# Reading the interface between a minibinder and a grass dirigent protein

The target is a dirigent protein, or possibly one domain of it, from the grass family Poaceae. Its binding site consists mainly of beta strands, with several adjoining loops.

Target sequence: MHDTVTASPGSPATVVPVARGTTPLPGDPTTRFGDMYVVDDPLTEGPGVASPAVGRAQGFYLFAAQHELAVMHCLTMVFTAGGHNGSYIVVQARDAVLDKVRELPLPVVGGAGRFRSATGYGLLRTHSFNPSNKNAVLRIDMYLSV

Starting sequence of the 72-residue minibinder: GNIYIHILIEIQVDEDGNEYKTTYAFITDDEDFDFDSFSYYDDGILYVFVYKFDGDKYVLVSSFVYDFTDDN

Modelled complex:
Amino acid sequence: MHDTVTASPGSPATVVPVARGTTPLPGDPTTRFGDMYVVDDPLTEGPGVASPAVGRAQGFYLFAAQHELAVMHCLTMVFTAGGHNGSYIVVQARDAVLDKVRELPLPVVGGAGRFRSATGYGLLRTHSFNPSNKNAVLRIDMYLSV
Amino acid sequence: GNIYIHILIEIQVDEDGNEYKTTYAFITDDEDFDFDSFSYYDDGILYVFVYKFDGDKYVLVSSFVYDFTDDN
């Protein structure tokens, strides 16, 4: 089956800085311990059960290590499929940025609604990165048992 | 039952450092669902092509056009 999806032009990222620390971190002096960002990203368009279902990845990330360029992500992935609004999974992960791991583990720490008792994990990787303009494509693959 | 969620996140950064994010997801119970993507940027327009492996070859299943040109 072939499906062509024409998306609206890209919108501003839904990432808002909400706190700025004072202590620069090793490896990136523009990033500080205590820097915190809130995230509310749409999960738009997908094949099968997701169309026209729309979800959101909502949460925060912060630089919670005092002496290491390491970021903590805490995200709720909320899905709106089949009239069971409010089902979600919760992911909490840590990225030690300078280790540059190829596949960052994303532990699933819980779920609700359709995902109650869900277990599993995800893998985050940089699919592509353009250093000239800083554009990137990230890929996440989640493997869940419900 | 098993559920697989595959997400692509396209991040574009403008000259002022503002980030623009476009995210899409495939949610499937098909353990054999395998996809890849290819994207390129040309003159302010981002083209994204998503391919699914059908057991023999990758076939195009979705495409996106994101127009970042701005008359401002």
């Amino acid at each position: 089956m072939h499906d062509t999806v024409t998306a609206s032009p890209g919108s501003p990222a839904t990432v808002v800085p909400v706190a700025r620390g004072t202590t620069p971190l090793p490896g990136d002096p523009t990033t500080r311990f205590g820097d915190m960002y809130v995230v509310d990203d749409p999960l738009t368009e997908g094949p099968g059960v997701a169309s026209p279902a729309v979800g959101r990845a909502q949460g925060f990330y912060l630089f919670a290590a005092q002496h290491e360029l390491a970021v903590m992500h805490c995200l709720t992935m909320v899905f709106t499929a089949g009239g069971h609004n409010g089902s979600y999974i919760v992911v909490q992960a840590r990225d030690a940025v300078l280790d540059k791991v190829r596949e960052l583990p994303l532990p699933v720490v819980g779920g609700a609604g359709r995902f109650r008792s869900a277990t599993g994990y995800g893998l985050l990787r940089t699919h592509s990165f353009n250093p000239s303009n800083k554009n990137a494509v990230l890929r996440i693959d989640m493997y869940l048992s419900v | 039952g098993n559920i697989y969620i595959h997400i692509l996140i396209e991040i574009q950064v403008d000259e002022d450092g503002n980030e623009y994010k476009t995210t899409y997801a495939f949610i499937t119970d098909d353990e054999d669902f395998d996809f890849d993507s290819f994207s390129y940027y040309d003159d302010g327009i981002l083209y994204v092509f998503v391919y699914k492996f059908d057991g023999d070859k990758y076939v195009l299943v979705s495409s996106f056009v994101y127009d970042f040109t701005d008359d401002n």

The binder's first strand initially pairs with target residues A136 to V146, while its second meets the target backbone at T44. All structures and outcomes here are computed predictions of binding, not measurements. Each round is compared with the parent, the best design up to that point.

## The first strand and the loop around target P47

Round 1. Are Q12L and V50L together a gain or a loss for binding?

Prediction: Seemingly a gain, and both are kept. L12 gives up glutamine's hydrogen bond to target N135 but still rests against it. L50 reaches target G46 and P47, where the shorter valine has no lasting contact. Binder F26 also meets target E45, and binder D34 forms a salt bridge with target R139. Neither replacement can be credited alone.

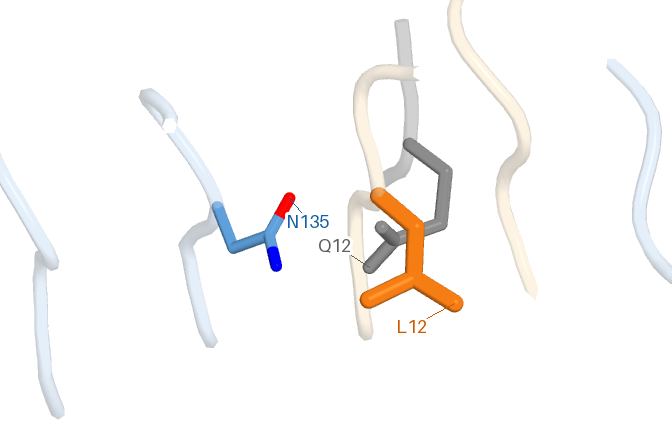
Q12L beside target N135, with the old side chain in gray, the new in orange and the target in blue. In every panel, a dashed line is a polar contact in that particular model; the description keeps to bonds found in a majority of the models.

Round 2. After E10D and L50Y, does the binder attach better?

Prediction: No, about as before, so the parent stays. The shorter D10 only grazes target A136 and V137, and Y50 keeps target P47 but not G46. New contacts elsewhere, including binder Y20 against target P9, may compensate.

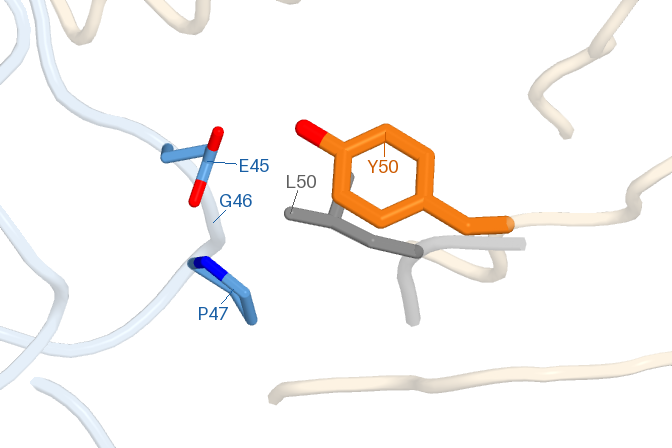
L50Y with target E45, G46 and P47.

Round 3. How does predicted affinity change with G1Q and F64S?

Prediction: It rises, and both replacements join the parent. Q1 retains the backbone hydrogen bond to target V146 and adds side-chain packing there. S64 trades a ring lying on target P47 and G48 for a small polar group that touches P47 and hydrogen-bonds to its backbone. Either could contribute.

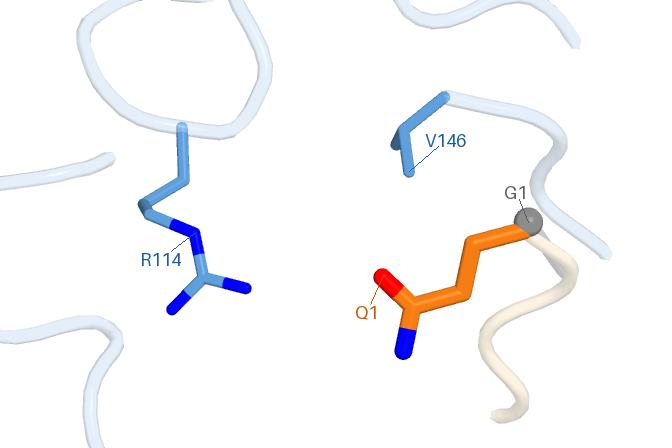
G1Q with target R114 and V146.

## The second strand near target D41

Round 4. Is the effect of E19I and K21M on affinity positive, negative or null?

Prediction: Negative, and the pair is dropped. M21 lies against target L43 but, being uncharged, cannot keep lysine's salt bridge to target D41. I19 loses a faint contact with target H2 and D3, and the binder shifts position.

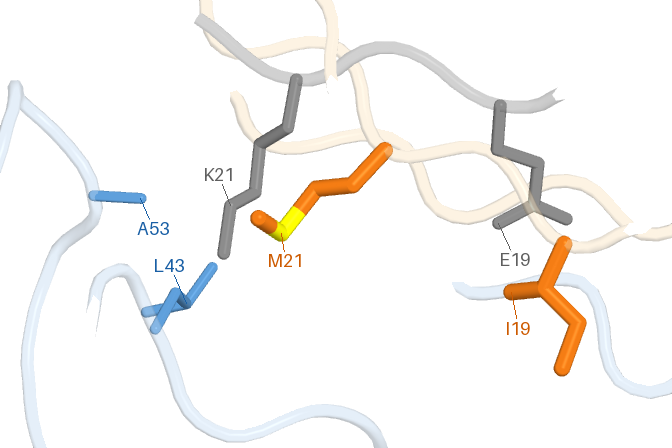
K21M and E19I with target L43 and A53, the parent superimposed on the variant.

Round 5. What happens to binding if K21L and Y66F are introduced?

Prediction: It decreases sharply, so neither is kept. L21 forfeits the bridge to target D41 and only brushes target V49 as the binder moves. F66, lacking tyrosine's hydroxyl, loses the hydrogen bond to the backbone of target P47, along with packing against target P9 and P47.

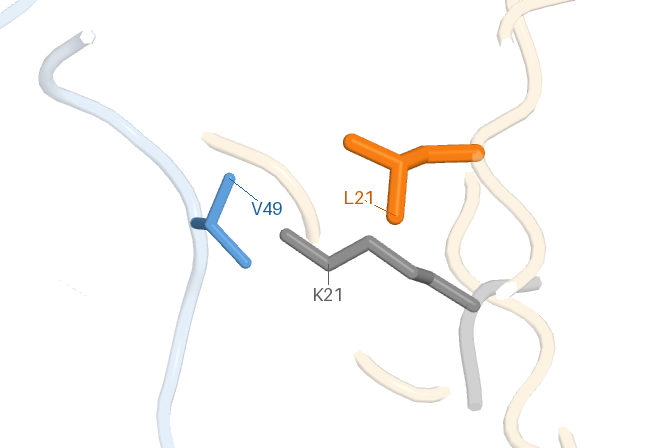
K21L with target V49, the parent superimposed on the variant.

Round 6. What consequence does K21F alone have for binding?

Prediction: Binding becomes much weaker, and K21 stays. The phenylalanine finds no stable partner, and the binder is displaced again. All three hydrophobic replacements here lose the bridge to target D41, suggesting that this charge pair helps hold the binder in place.

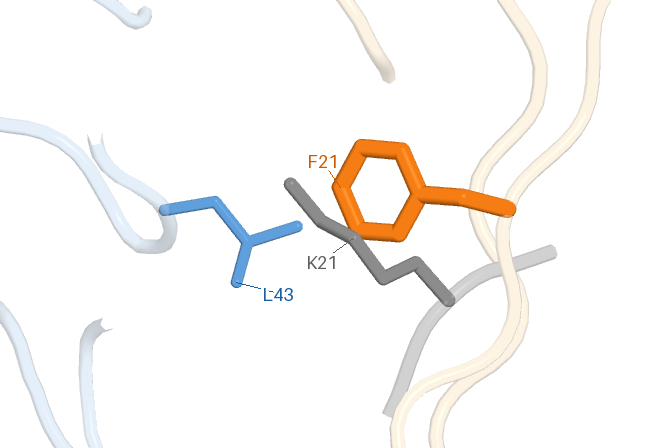
K21F with target L43, the parent superimposed on the variant.

## The paired strands and their flanks

Round 7. Would you call I3L with I7L a gain or a loss?

Prediction: Seemingly a wash, leaving the parent unchanged. L3 still sits against target F115 and V146, and L7 against target M77 and I140, with their backbone hydrogen bonds intact. These hydrophobic patches appear to accept either branching pattern.

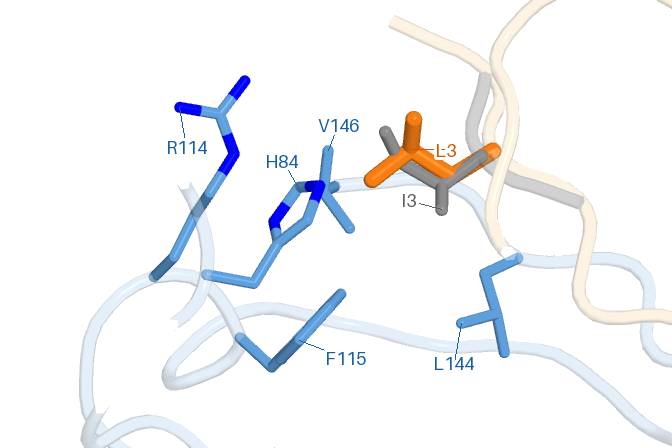
I3L with target H84, R114, F115, L144 and V146.

Round 8. Does the binder attach better with A25N and D36Y?

Prediction: No, far less well, and both are discarded. N25 loses alanine's backbone pairing with target T44 and only skims target V54 and F79. Y36 loses aspartate's hydrogen bond and packing with target H127, and the binder shifts. Polar asparagine may suit its greasy surroundings poorly, but the two effects are not separated.

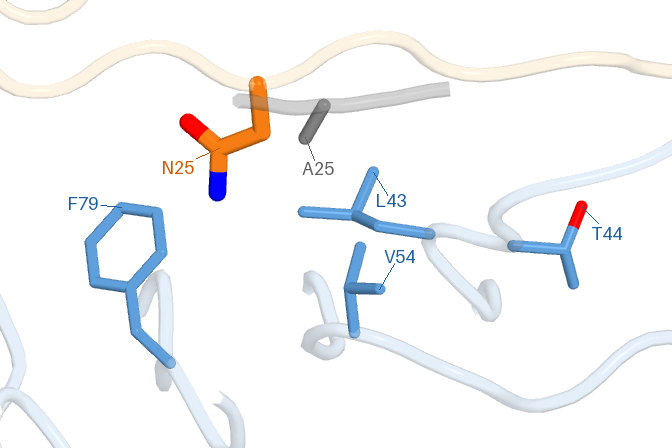
A25N with target L43, T44, V54 and F79.

Round 9. What change in predicted affinity follows L12K?

Prediction: It falls, so L12 remains. Both side chains make only glancing contact with target N135, while binder L8 loses its contact with target H127. The contacts at position 12 do not explain the decline.

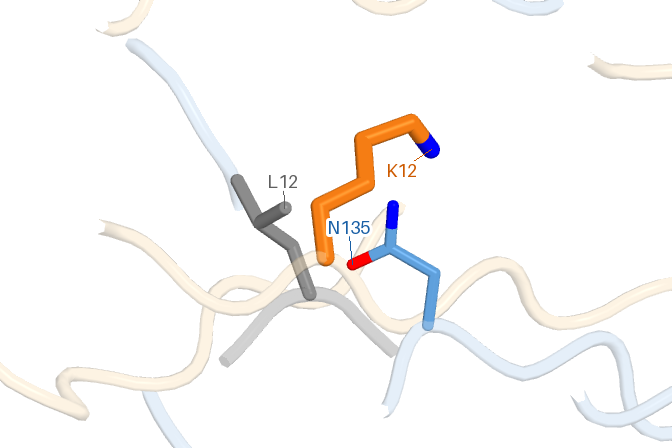
L12K with target N135.

Round 10. Do F26S and F68L have a positive, negative or null effect on affinity?

Prediction: Negative, and neither is retained. S26 loses the ring's contact with target E45, whereas L68 still reaches target P9. Binder L8 and L50 also part from target H127 and P47, respectively. Reduced packing is a plausible cause, though either replacement could be responsible.

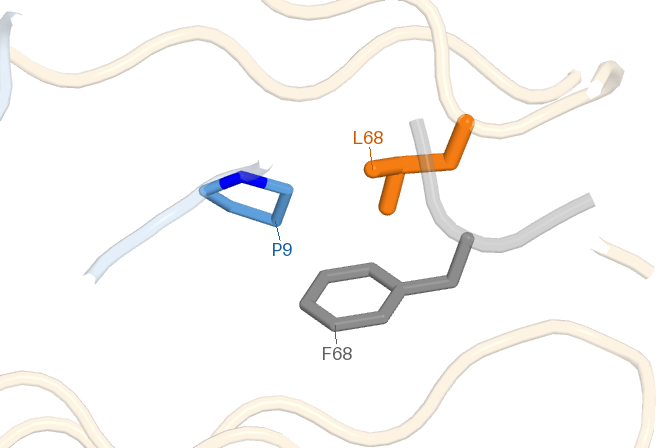
F68L with target P9.

Round 11. Suppose E10R and E19I go in: what happens to binding?

Prediction: It drops steeply, and the parent stands. R10 still lies against target V137, but I19 loses the light contact with target H2 and D3. The binder moves, separating its I7 from target M77 and its I11 from target L138. Removing two negative charges and adding a positive one may favor a different placement.

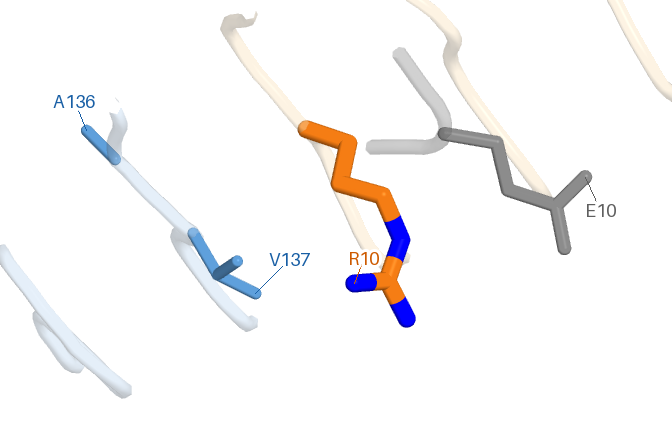
E10R with target A136 and V137, the parent superimposed on the variant.

## Along target T44 to P47, and the binder's N terminus

Round 12. What does Y24I do to binding?

Prediction: Binding becomes stronger, and I24 is carried forward. Like tyrosine, it rests on target G46 and P47. Binder A25 now meets target L43, and binder Y66 gains packing and a hydrogen bond at target G48, although some contacts go, including binder L50 with target P47. The compact, strand-favoring isoleucine may let its neighbors settle against the loop.

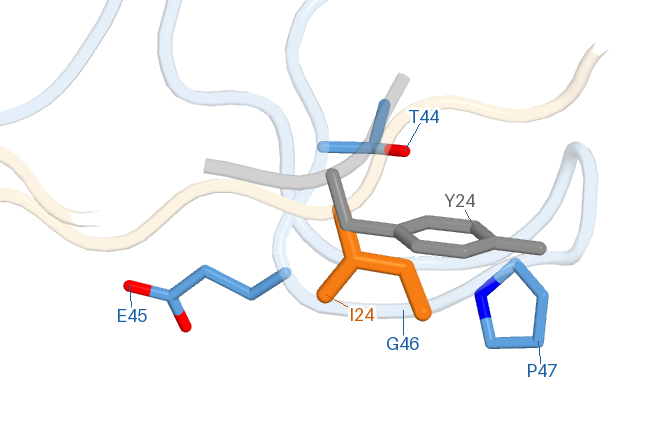
Y24I with target T44, E45, G46 and P47.

Round 13. Is the reversal Q1G a gain or a loss?

Prediction: Seemingly neither, so Q1 stays. Glycine gives up packing against target V146 but keeps the backbone bond, and binder I3 picks up contact with that residue. This hints that F64S matters more in round 3, although the parent has since changed.

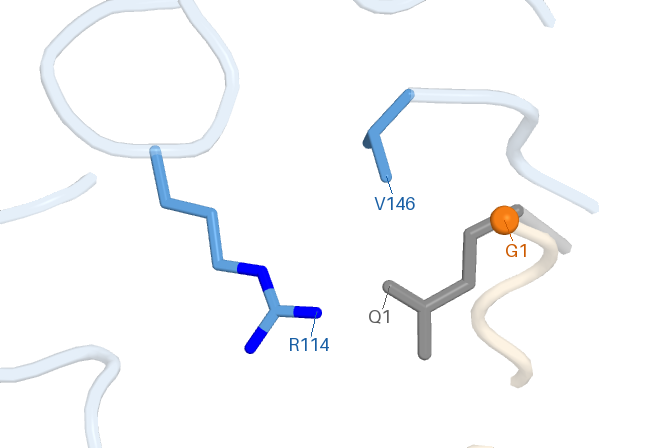
Q1G with target R114 and V146.

Round 14. With Y4W and I24H, does the binder hold on better?

Prediction: No, less well, and the pair is set aside. W4 lies against target Y143 just as tyrosine does. H24 leaves target G46 and P47, instead touching target E45 and hydrogen-bonding to the target backbone at T44 and E45. Binder Y66 loses its bond to target G48. The new bonds may not repay the lost loop contacts, but W4 could also contribute.

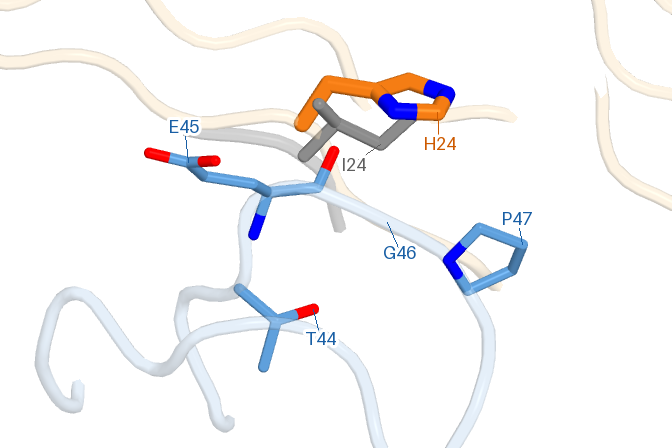
I24H with target T44, E45, G46 and P47.

Round 15. How does predicted affinity respond to L12R and T23I?

Prediction: It falls a long way, and neither is adopted. R12, like leucine, scarcely reaches target N135. I23 packs against target L43 and A53 but loses threonine's hydrogen bond with target T44. The binder shifts, and its H6 loses a bond to target R139. Threonine may help align the second strand, though the added charge at position 12 is also suspect, given L12K.

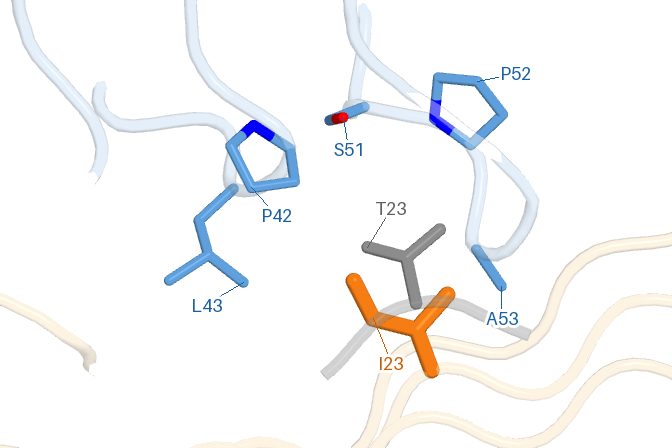
T23I with target P42, L43, S51, P52 and A53.

## Contacts with target V137, P47 and F79

Round 16. Is E10V positive, negative or null for affinity?

Prediction: Null, and the parent keeps E10. Valine covers target V137 as glutamate does. Binder I9 and I11 gain packing on target L138 and A136, respectively, while binder A25 loses target L43. A negative charge at position 10 seems dispensable.

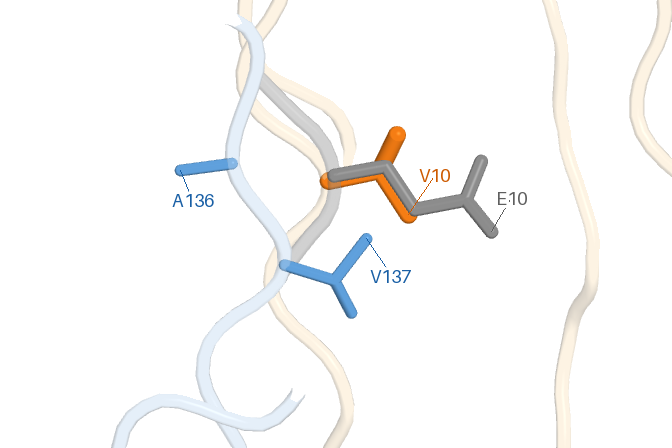
E10V with target A136 and V137.

Round 17. What happens to binding when I24Y and S64F restore two original rings?

Prediction: It decreases, so I24 and S64 remain. Y24 still covers target G46 and P47, and F64 packs against that proline, which serine now only grazes. However, binder A25 and V48 lose target L43 and P47, respectively. Undoing round 12 could explain the result without any cost from F64.

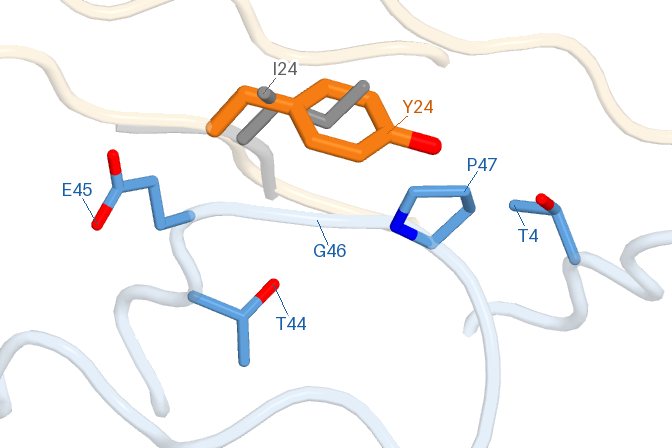
I24Y with target T4, T44, E45, G46 and P47.

Round 18. What consequence do E10V and D36H have for binding?

Prediction: Binding becomes weaker, and both are dropped. V10 slips off target V137 and merely brushes target A136, while H36 loses aspartate's hydrogen bond to target H127. Since E10V alone is neutral on this parent, D36H, alone or in combination, is the likely cause.

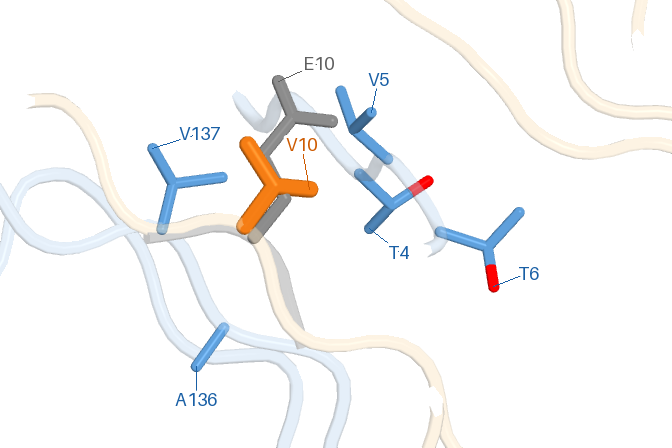
E10V with target T4, V5, T6, A136 and V137.

Round 19. Do I27V and D67M amount to a gain or a loss?

Prediction: Seemingly a wash, and the parent is retained. The smaller V27 keeps target F79 but no longer reaches target H84. M67 lightly touches target V5, T6 and A7, where aspartate has no lasting contact. These peripheral changes appear to matter little, or to cancel.

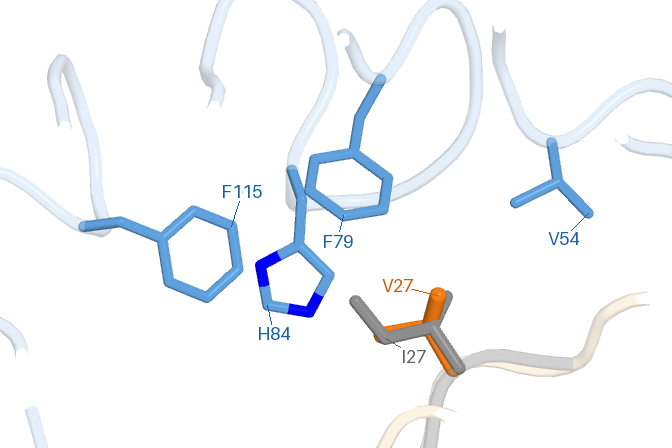
I27V with target V54, F79, H84 and F115.

## What this target wants from a binder

The best design comes from round 12 and carries G1Q, Q12L, Y24I, V50L and F64S. It is predicted to bind far better than the start, with a confidently modelled interface.

Final sequence: QNIYIHILIEILVDEDGNEYKTTIAFITDDEDFDFDSFSYYDDGILYVFLYKFDGDKYVLVSSSVYDFTDDN

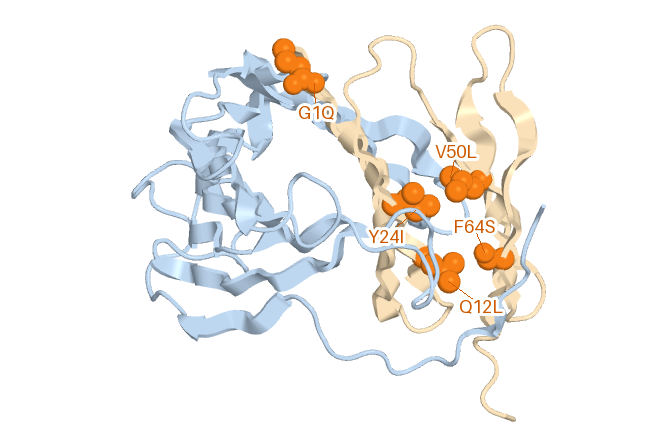
The final complex, with the target in pale blue, the binder in pale orange and side chains that differ from the start as orange spheres.

The predictions favor a first strand paired along target A136 to V146, with hydrophobic side chains at binder positions 3, 5, 7 and 11. Leucine serves about as well as isoleucine at 3 and 7. Position 1 accepts glycine or glutamine, and position 10 glutamate or valine.

On the second strand, they favor lysine at 21 opposite target D41 and compact, hydrophobic isoleucine at 24 against target G46 and P47. Aspartate at 36 appears useful for bonding to target H127. Support for binder T23, A25, F26, S64 and Y66 is less certain because it rests on paired replacements.

The predictions argue against hydrophobic residues at 21, positive charge at 12 and, more tentatively, aromatic rings at 24 or 36. Every variant that shifts the binder fares worse, so the favored approach is to refine packing around target P47 while preserving the strand pairing and the salt bridge to target D41.